# Shaping a nanobody against a plant 6-phosphogluconolactonase

Our target is a probable 6-phosphogluconolactonase from a flowering plant, or possibly one domain of it: MFVYVFFELRVPILPNQIYAINDTLPPEGAADDYEARLKQLVWDHVIKVVPTSGLPRFDLMLLGMGPDGHVASLFPGHPLLKETQKWVTHITDSPKPPPERITFTFPVINASAYVAMVVTGPDKAGAVHKALSGGENTGYTDRLPVEMVELEQGEFTWFTDKAAVSMLNEKDTSL

Our starting binder is this nanobody: QVQLQESGGGLVQAGGSLRLSCAASGNISDLAVMGWYRQAPGKEREFVAAILINGITFYADSVKGRFTISRDNAKNTVYLQMNSLKPEDTAVYYCASILTGYWGQGTQVTVSS

The two are predicted to dock like this:
């Protein structure tokens, strides 16, 4: 059974098998509603699970990245980076507008079979450099959220333009 | 901006084959994930297949083993080879740039019994 899910950052809404956020609810209620929908899809065998953890396992997850290295709505330094129990949660203090969002958690992201990380533009070059160079000479001191995308059992692929990789040097790219 | 034009639809007998084509234009990030959707009369549009620019493919269970998605990156063209067609495959087929949400006008596929 093949299922794909498009997410909040640059995710197009397509008919059929698109499960939109219930924006008539407060953020916590919207997150709980979305998680309940995912549990129903798992129950209906539309979405596979990781056998050992019961986490939902998407065949393909498409992610963007912000200039700060955030993915989904998981921002640098935010307590949600440590969430391990919920599949979908909310944030009310997002550093980027809008302040209220819902997001997948890292357990769900890292349960995916395939992650395509799509990152374009020169404003992303610093975060791409840190993620691919292991933090050397990047100007960042802490691990970025994009670096916390570590699939348990799956494939992770970057899709970038030249501008987004403009800060990499030949030593970094030869690895 | 992304532009998508489908072709290759038509009338075919059950058990027959068709090959759909999608001529695409856009930058590499907009075309990184391409796919096919279909919409039967009175039904919602449903996912058929997707292909990443590196050639990795994904299929709906209803078409697995019968349909093959492919792409020619030099021509910016995406294909759907449809074999062992069934009347249930009758639909308008849409090519999509999945990351941007753009799709074409569609091409009709009709499978007669």
């Amino acid at each position: 059974m093949f299922v794909y899910v498009f997410f909040e950052l640059r995710v197009p809404i397509l008919p059929n098998q698109i499960y939109a956020i219930n924006d008539t609810l407060p953020p916590e209620g919207a997150a709980d509603d979305y998680e309940a929908r995912l549990k129903q899809l798992v129950w209906d065998h539309v979405i596979k699970v990781v056998p050992t953890s019961g986490l939902p396992r998407f065949d393909l997850m498409l992610l963007g990245m912000g200039p700060d290295g955030h993915v989904a709505s998981l921002f640098p330094g935010h307590p949600l980076l440590k969430e391990t129990q919920k599949w979908v949660t909310h944030i009310t203090d997002s550093p980027k507008p809008p302040p209220e969002r819902i997001t997948f958690t890292f357990p769900v992201i890292n349960a995916s079979a395939y992650v395509a990380m799509v990152v374009t533009g020169p404003d992303k070059a610093g975060a791409v450099h840190k993620a691919l160079s292991g933090g050397e000479n990047t100007g960042y001191t802490d691990r970025l959220p994009v670096e916390m995308v570590e699939l348990e059992q799956g494939e992770f692929t970057w899709f970038t333009d030249k501008a987004a990789v403009s800060m990499l040097n030949e030593k970094d790219t030869s690895l | 901006q992304v532009q998508l034009q489908e072709s290759g639809g038509g009338l075919v007998q059950a058990g027959g084959s068709l090959r759909l084509s999608c001529a695409a234009s856009g930058n590499i990030s907009d075309l990184a994930v391409m796919g096919w959707y279909r919409q039967a009369p009175g039904k919602e549009r449903e996912f058929v297949a997707a292909i990443l620019i590196n050639g990795i493919t994904f299929y709906a269970d209803s078409v697995k083993g019968r349909f093959t998605i492919s792409r020619d990156n030099a021509k910016n063209t995406v294909y759907l080879q449809m074999n062992s067609l069934k009347p249930e495959d009758t639909a308008v087929y849409y090519c999509a740039s999945i990351l941007t949400g753009y799709w074409g006008q569609g091409t009709q596929v009709t499978v007669s019994s």

The site is a largely hydrophobic patch of β-strands and neighbouring loops. The nanobody's CDR2 lies against target L60, Y114 and F159, CDR1 meets L62, CDR3 meets L62 and V118, and the framework reaches L14. Numbering runs sequentially along each chain, with no antibody scheme.

Every structure and every effect on binding here is computed, and none is measured. Each candidate carries mutations in the nanobody and is compared with the baseline, the best design so far.

## CDR2 and CDR3

We begin with I56Y+F58Q. Both positions are in CDR2, where I56 rests on target Y114 and F58 lies against target L60 and Y114. Predicted binding is reduced, and the candidate has no reliable pose. Glutamine may be a poor substitute for a ring on this nonpolar surface, though the bulkier tyrosine could also be responsible.

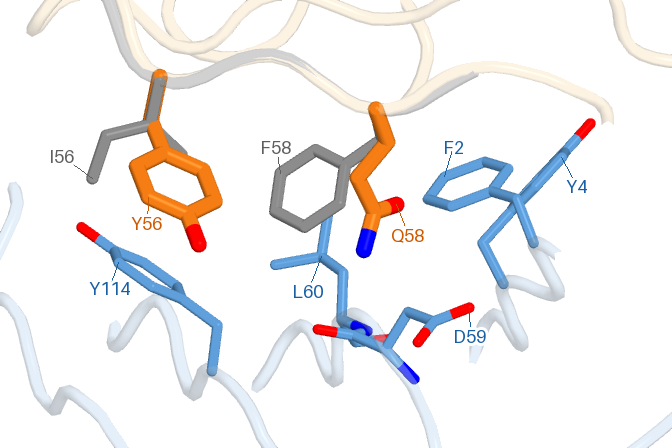
F58Q and I56Y are laid onto the baseline pose near target L60 and Y114, with old side chains gray, new ones orange and target residues blue. In every panel, a dashed line is a polar contact in that particular model; the description keeps to bonds found in a majority of the models.

Next comes I56Y+I98W+L99Q, pairing the same tyrosine with changes in CDR3. There, I98 grazes target P12 and L62, while L99 sits against target L62 and V118. This candidate ranks far worse, and its placement is uncertain. Added bulk and a polar amide in place of leucine are both plausible causes.

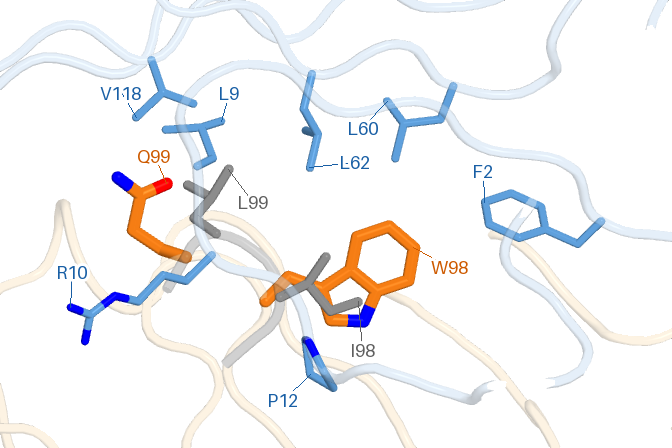
I98W and L99Q are shown with target P12, L62 and V118.

Now take L52W alone. This CDR2 leucine contacts the aromatic rings of target Y114 and F159. The modelled interface deteriorates sharply, leaving no dependable pose. Tryptophan is hydrophobic too, so the likely lesson concerns shape: its broad, rigid ring may not fit where leucine does.

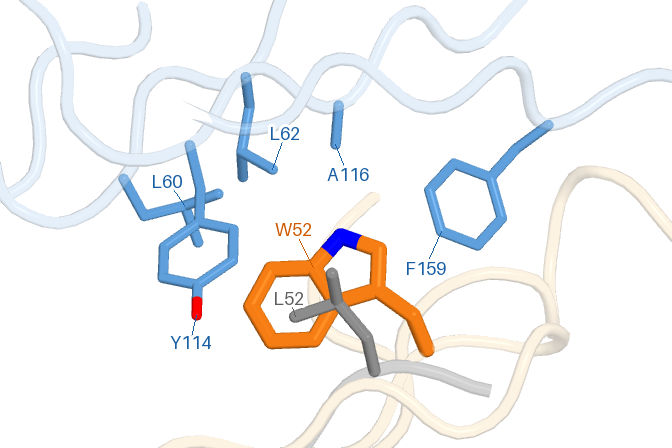
L52W is shown beside target L60, Y114 and F159.

In N54P+I56V+L99I, the original residues touch target F159, Y114, and the L62 and V118 pair, respectively. Predicted affinity is lower, with no trustworthy pose to inspect. Proline restricts the backbone, and isoleucine branches closer to it than leucine does. Either could disturb a loop, but we cannot separate the mutations.

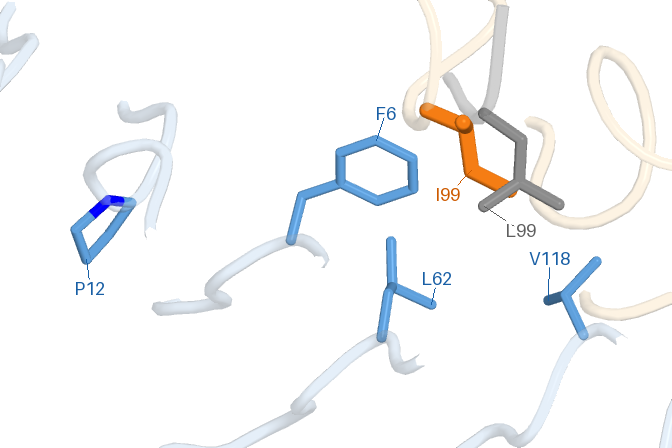
L99I is shown among target F6, P12, L62 and V118.

## CDR1 and the surface around target V118

S29F+I56V+T100G touches all three loops. In CDR1, S29 only brushes target V118 and T120; I56 rests on target Y114, and T100 in CDR3 skims target P12. Predicted binding is improved, and this becomes the baseline.

F29 now packs against V118 and T120, while V56 keeps Y114 and G100 stays in light contact with P12. A ring covering surface that serine hardly reaches is an attractive explanation. However, three residues change and the whole pose shifts, so no single mutation can take the credit.

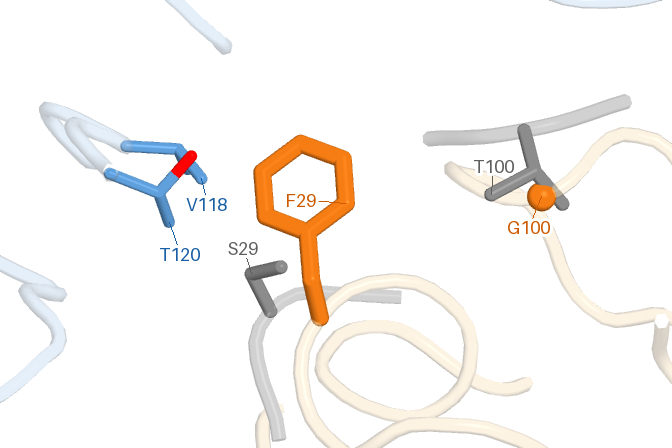
S29F and T100G are shown with target V118 and T120.

Staying in CDR1, consider A32L. The alanine has no consistent contact with the target. The candidate is predicted to bind more tightly, and we carry it forward. L32 reaches target V118 and F159, suggesting that the longer side chain fills a hydrophobic gap that a methyl group leaves open. This time the gain belongs to one mutation.

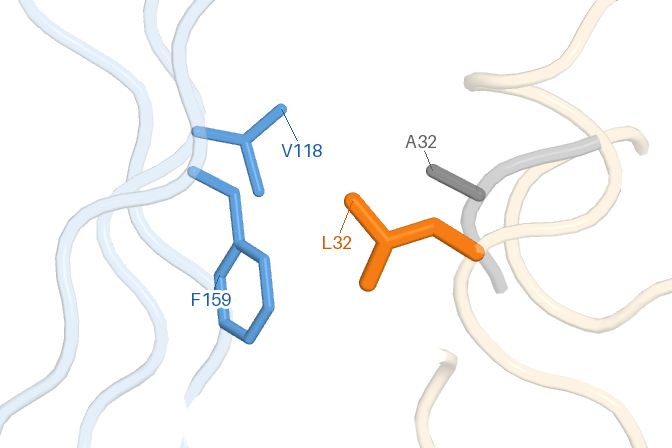
A32L is shown next to target V118 and F159.

## Around target L60 and Y4

With F58L we return to CDR2. In the current baseline, F58 spreads across target F2, D59, L60 and Y114. Predicted affinity is much lower. L58 retains D59 and L60 but loses F2 and Y114, the aromatic partners. Apparently a hydrophobic side chain is not enough here, and the reach and flat face of the ring matter.

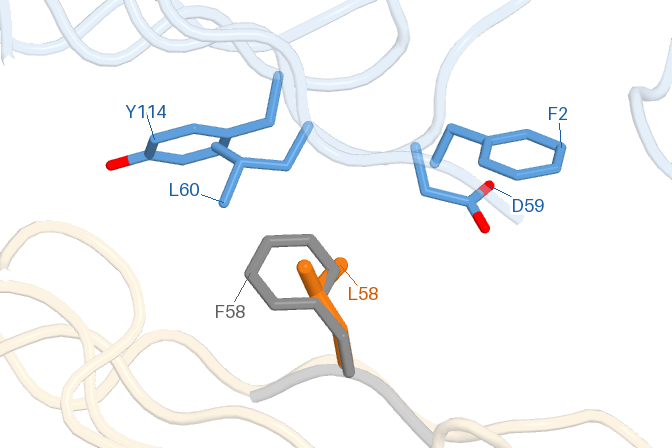
F58L is shown among target F2, D59, L60 and Y114.

L52P+F58L combines that substitution with a proline at position 52, whose leucine now lies against target L60 and Y114. Predicted binding is greatly reduced, and no clear pose emerges. Since F58L is already costly alone, this tells us little about the proline.

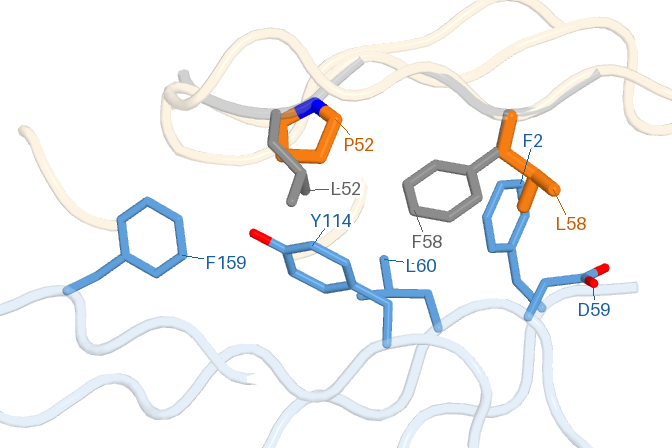
F58L and L52P are laid onto the baseline pose near target F2, L60, Y114 and F159.

I98V removes one carbon from a CDR3 residue that now contacts target Y4. Predicted binding is essentially unchanged, and the baseline keeps its isoleucine. Valine still reaches Y4, so the extra carbon seems to contribute little.

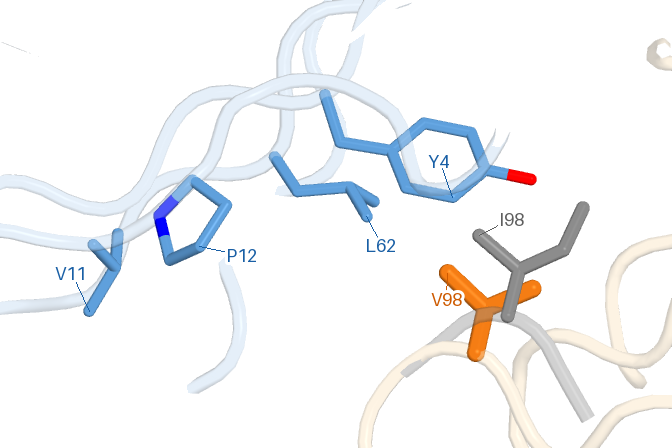
I98V is shown with target Y4, P12 and L62.

## Across the hydrophobic patch

In V33F+V56I+L99F, the CDR1 residue V33 starts against target L62, V56 against target Y114, and L99 against target F6 and L62. The candidate ranks much worse and cannot be placed with confidence. Isoleucine at 56 simply restores the starting residue, so suspicion falls on the two phenylalanines, which may crowd the space around L62.

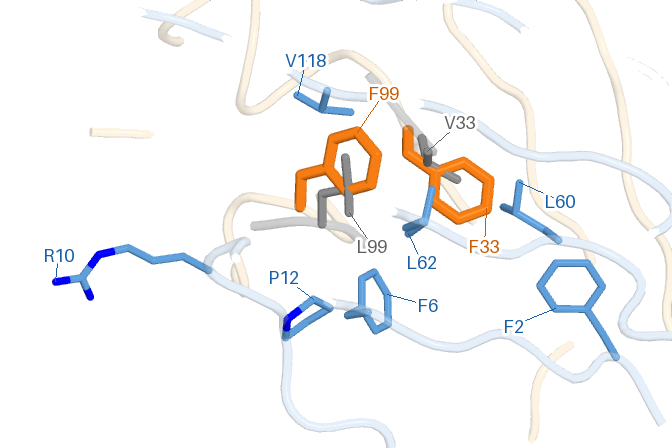
L99F and V33F are shown around target F6, L60 and L62.

L52Y+N54F+F58Y puts new aromatic side chains along CDR2. L52 contacts target L60 and Y114, and F58 covers these along with target F2 and D59. N54 hydrogen-bonds to target Y114 and leans on target F159.

The modelled interface deteriorates severely, with no settled pose. Phenylalanine cannot make the side-chain hydrogen bond that asparagine can, and tyrosine at 52 may be too bulky, as we suspect for tryptophan. The hydroxyl added at 58 remains untested alone.

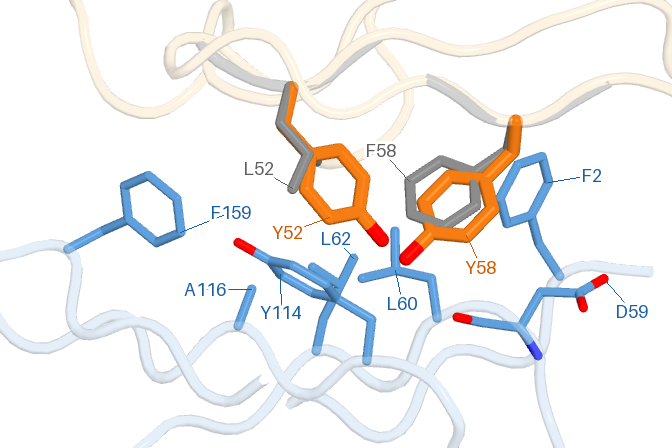
F58Y and L52Y are laid onto the baseline pose near target F2, L60, Y114 and F159.

Now consider L32R+S97T+G101Q. L32 sits against target V118 and F159, while S97 and G101 in CDR3 just graze target P12. This candidate is predicted to bind far more weakly, and its pose is unresolved. A charge in leucine's hydrophobic spot is a likely cause, although the CDR3 mutations may contribute.

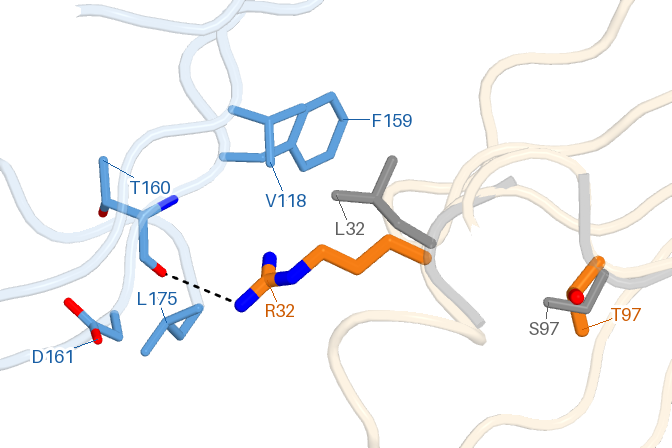
L32R and S97T are shown with target V118, F159 and D161.

## Toward the target's N-terminal stretch

In A50V+L52T+I98F, the CDR2 residue A50 starts on target F2, L52 on target L60 and Y114, and I98 on target Y4. Predicted affinity falls steeply.

V50 keeps F2, and F98 adds target L14 to Y4, but T52 holds only Y114. Elsewhere, binder F29 loses target V118 and binder V33 loses target L62. The smaller, more polar threonine or the larger ring at 98 may unseat the nanobody, showing how a new local contact can accompany losses across the interface.

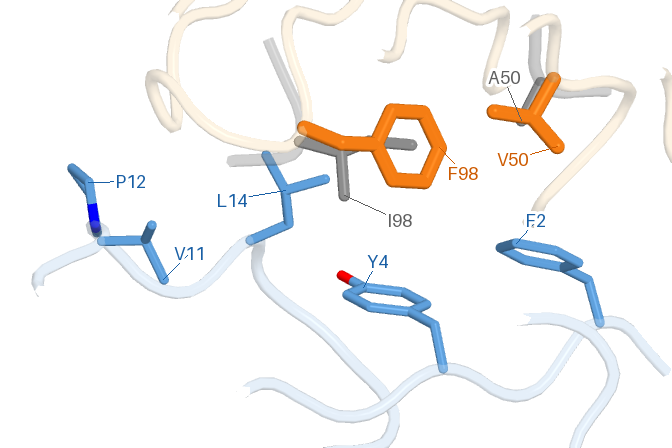
I98F and A50V are shown with target F2, Y4 and L14.

N54S+L99D+Y102F alters N54, with its hydrogen bond to target Y114 and contact with F159, and L99, which rests on target F6 and L62. Y102 in CDR3 has no steady partner on the target. The candidate ranks far worse.

S54 loses the hydrogen bond and only brushes Y114 and F159. D99 merely skims target R10, P12 and L62, and F102 stays out of contact. The loss probably reflects weakened packing in both loops, for which aspartate's proximity to an arginine does not compensate.

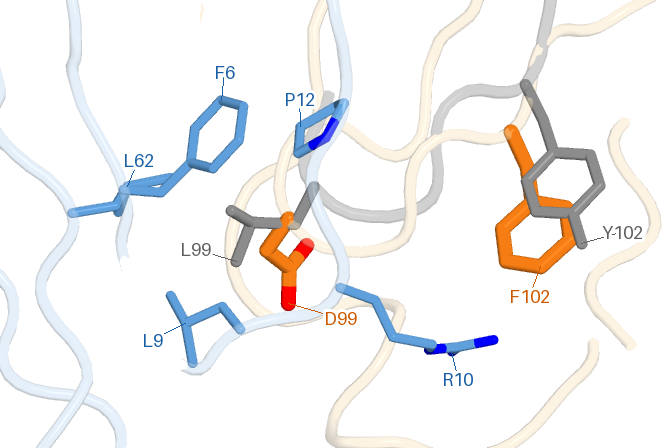
N54S's companion mutations, L99D and Y102F, are shown with target F6, R10, P12 and L62.

A50M+Y102A lengthens the alanine that touches target F2 and trims the tyrosine that has no steady target contact. Predicted binding is improved, and we keep both mutations.

M50 contacts target F2 and Y4, and binder framework residue Y37 gains a hydrogen bond to Y4. A102 still makes no lasting contact. Flexible methionine plausibly fits against the two rings, though we cannot exclude an indirect effect of Y102A.

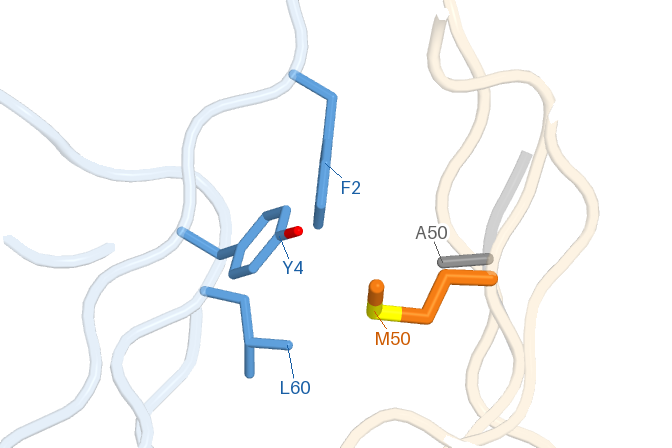
A50M is shown beside target F2, Y4 and L60.

## The interface as a whole

The best design carries S29F+A32L+A50M+I56V+T100G+Y102A: QVQLQESGGGLVQAGGSLRLSCAASGNIFDLLVMGWYRQAPGKEREFVAMILINGVTFYADSVKGRFTISRDNAKNTVYLQMNSLKPEDTAVYYCASILGGAWGQGTQVTVSS

It ranks far better than the starting nanobody, and its predicted interface is moderately confident.

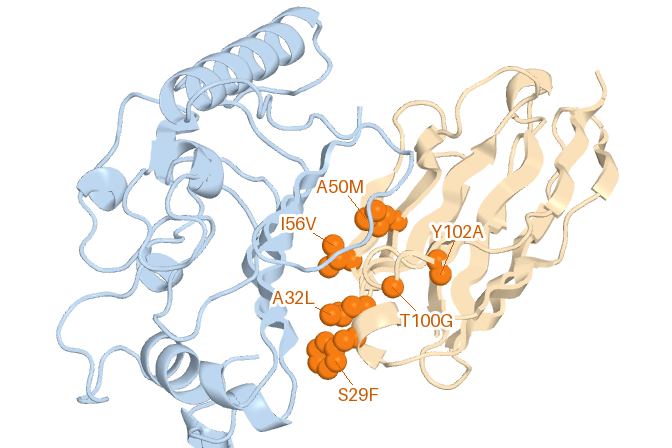
The final complex shows the target in pale blue and the nanobody in pale orange, with side chains that differ from the start as orange spheres.

So what does this target want? The predictions favor hydrophobic side chains matched to the available space. In CDR1, that means leucine at 32 against target V118 and F159, and a compact V33 on target L62. They also favor designs with F29, which ends up against target T120, T160 and D161.

In CDR2, they favor leucine at 52 and phenylalanine at 58, the clearest cases where a single substitution is costly. Binder I53, N54 and V56 complete the cover over target Y114 and F159, with asparagine supplying a hydrogen bond. Binder M50, supported by framework F47 and Y37, engages target F2 and Y4.

In CDR3, the favored design has aliphatic I98 and L99 on target F6, with valine tolerated at 98, while framework W103 meets target L14 and P15. Binder K64 lies near the like charge of target K48, a possible liability that remains untested.

The predictions argue against a large ring at 52 and against losing the ring at 58. More tentatively, because these mutations come in groups, they disfavor charge at 32 or 99, replacing N54, and aromatic bulk at 33, 56, 98 or 99.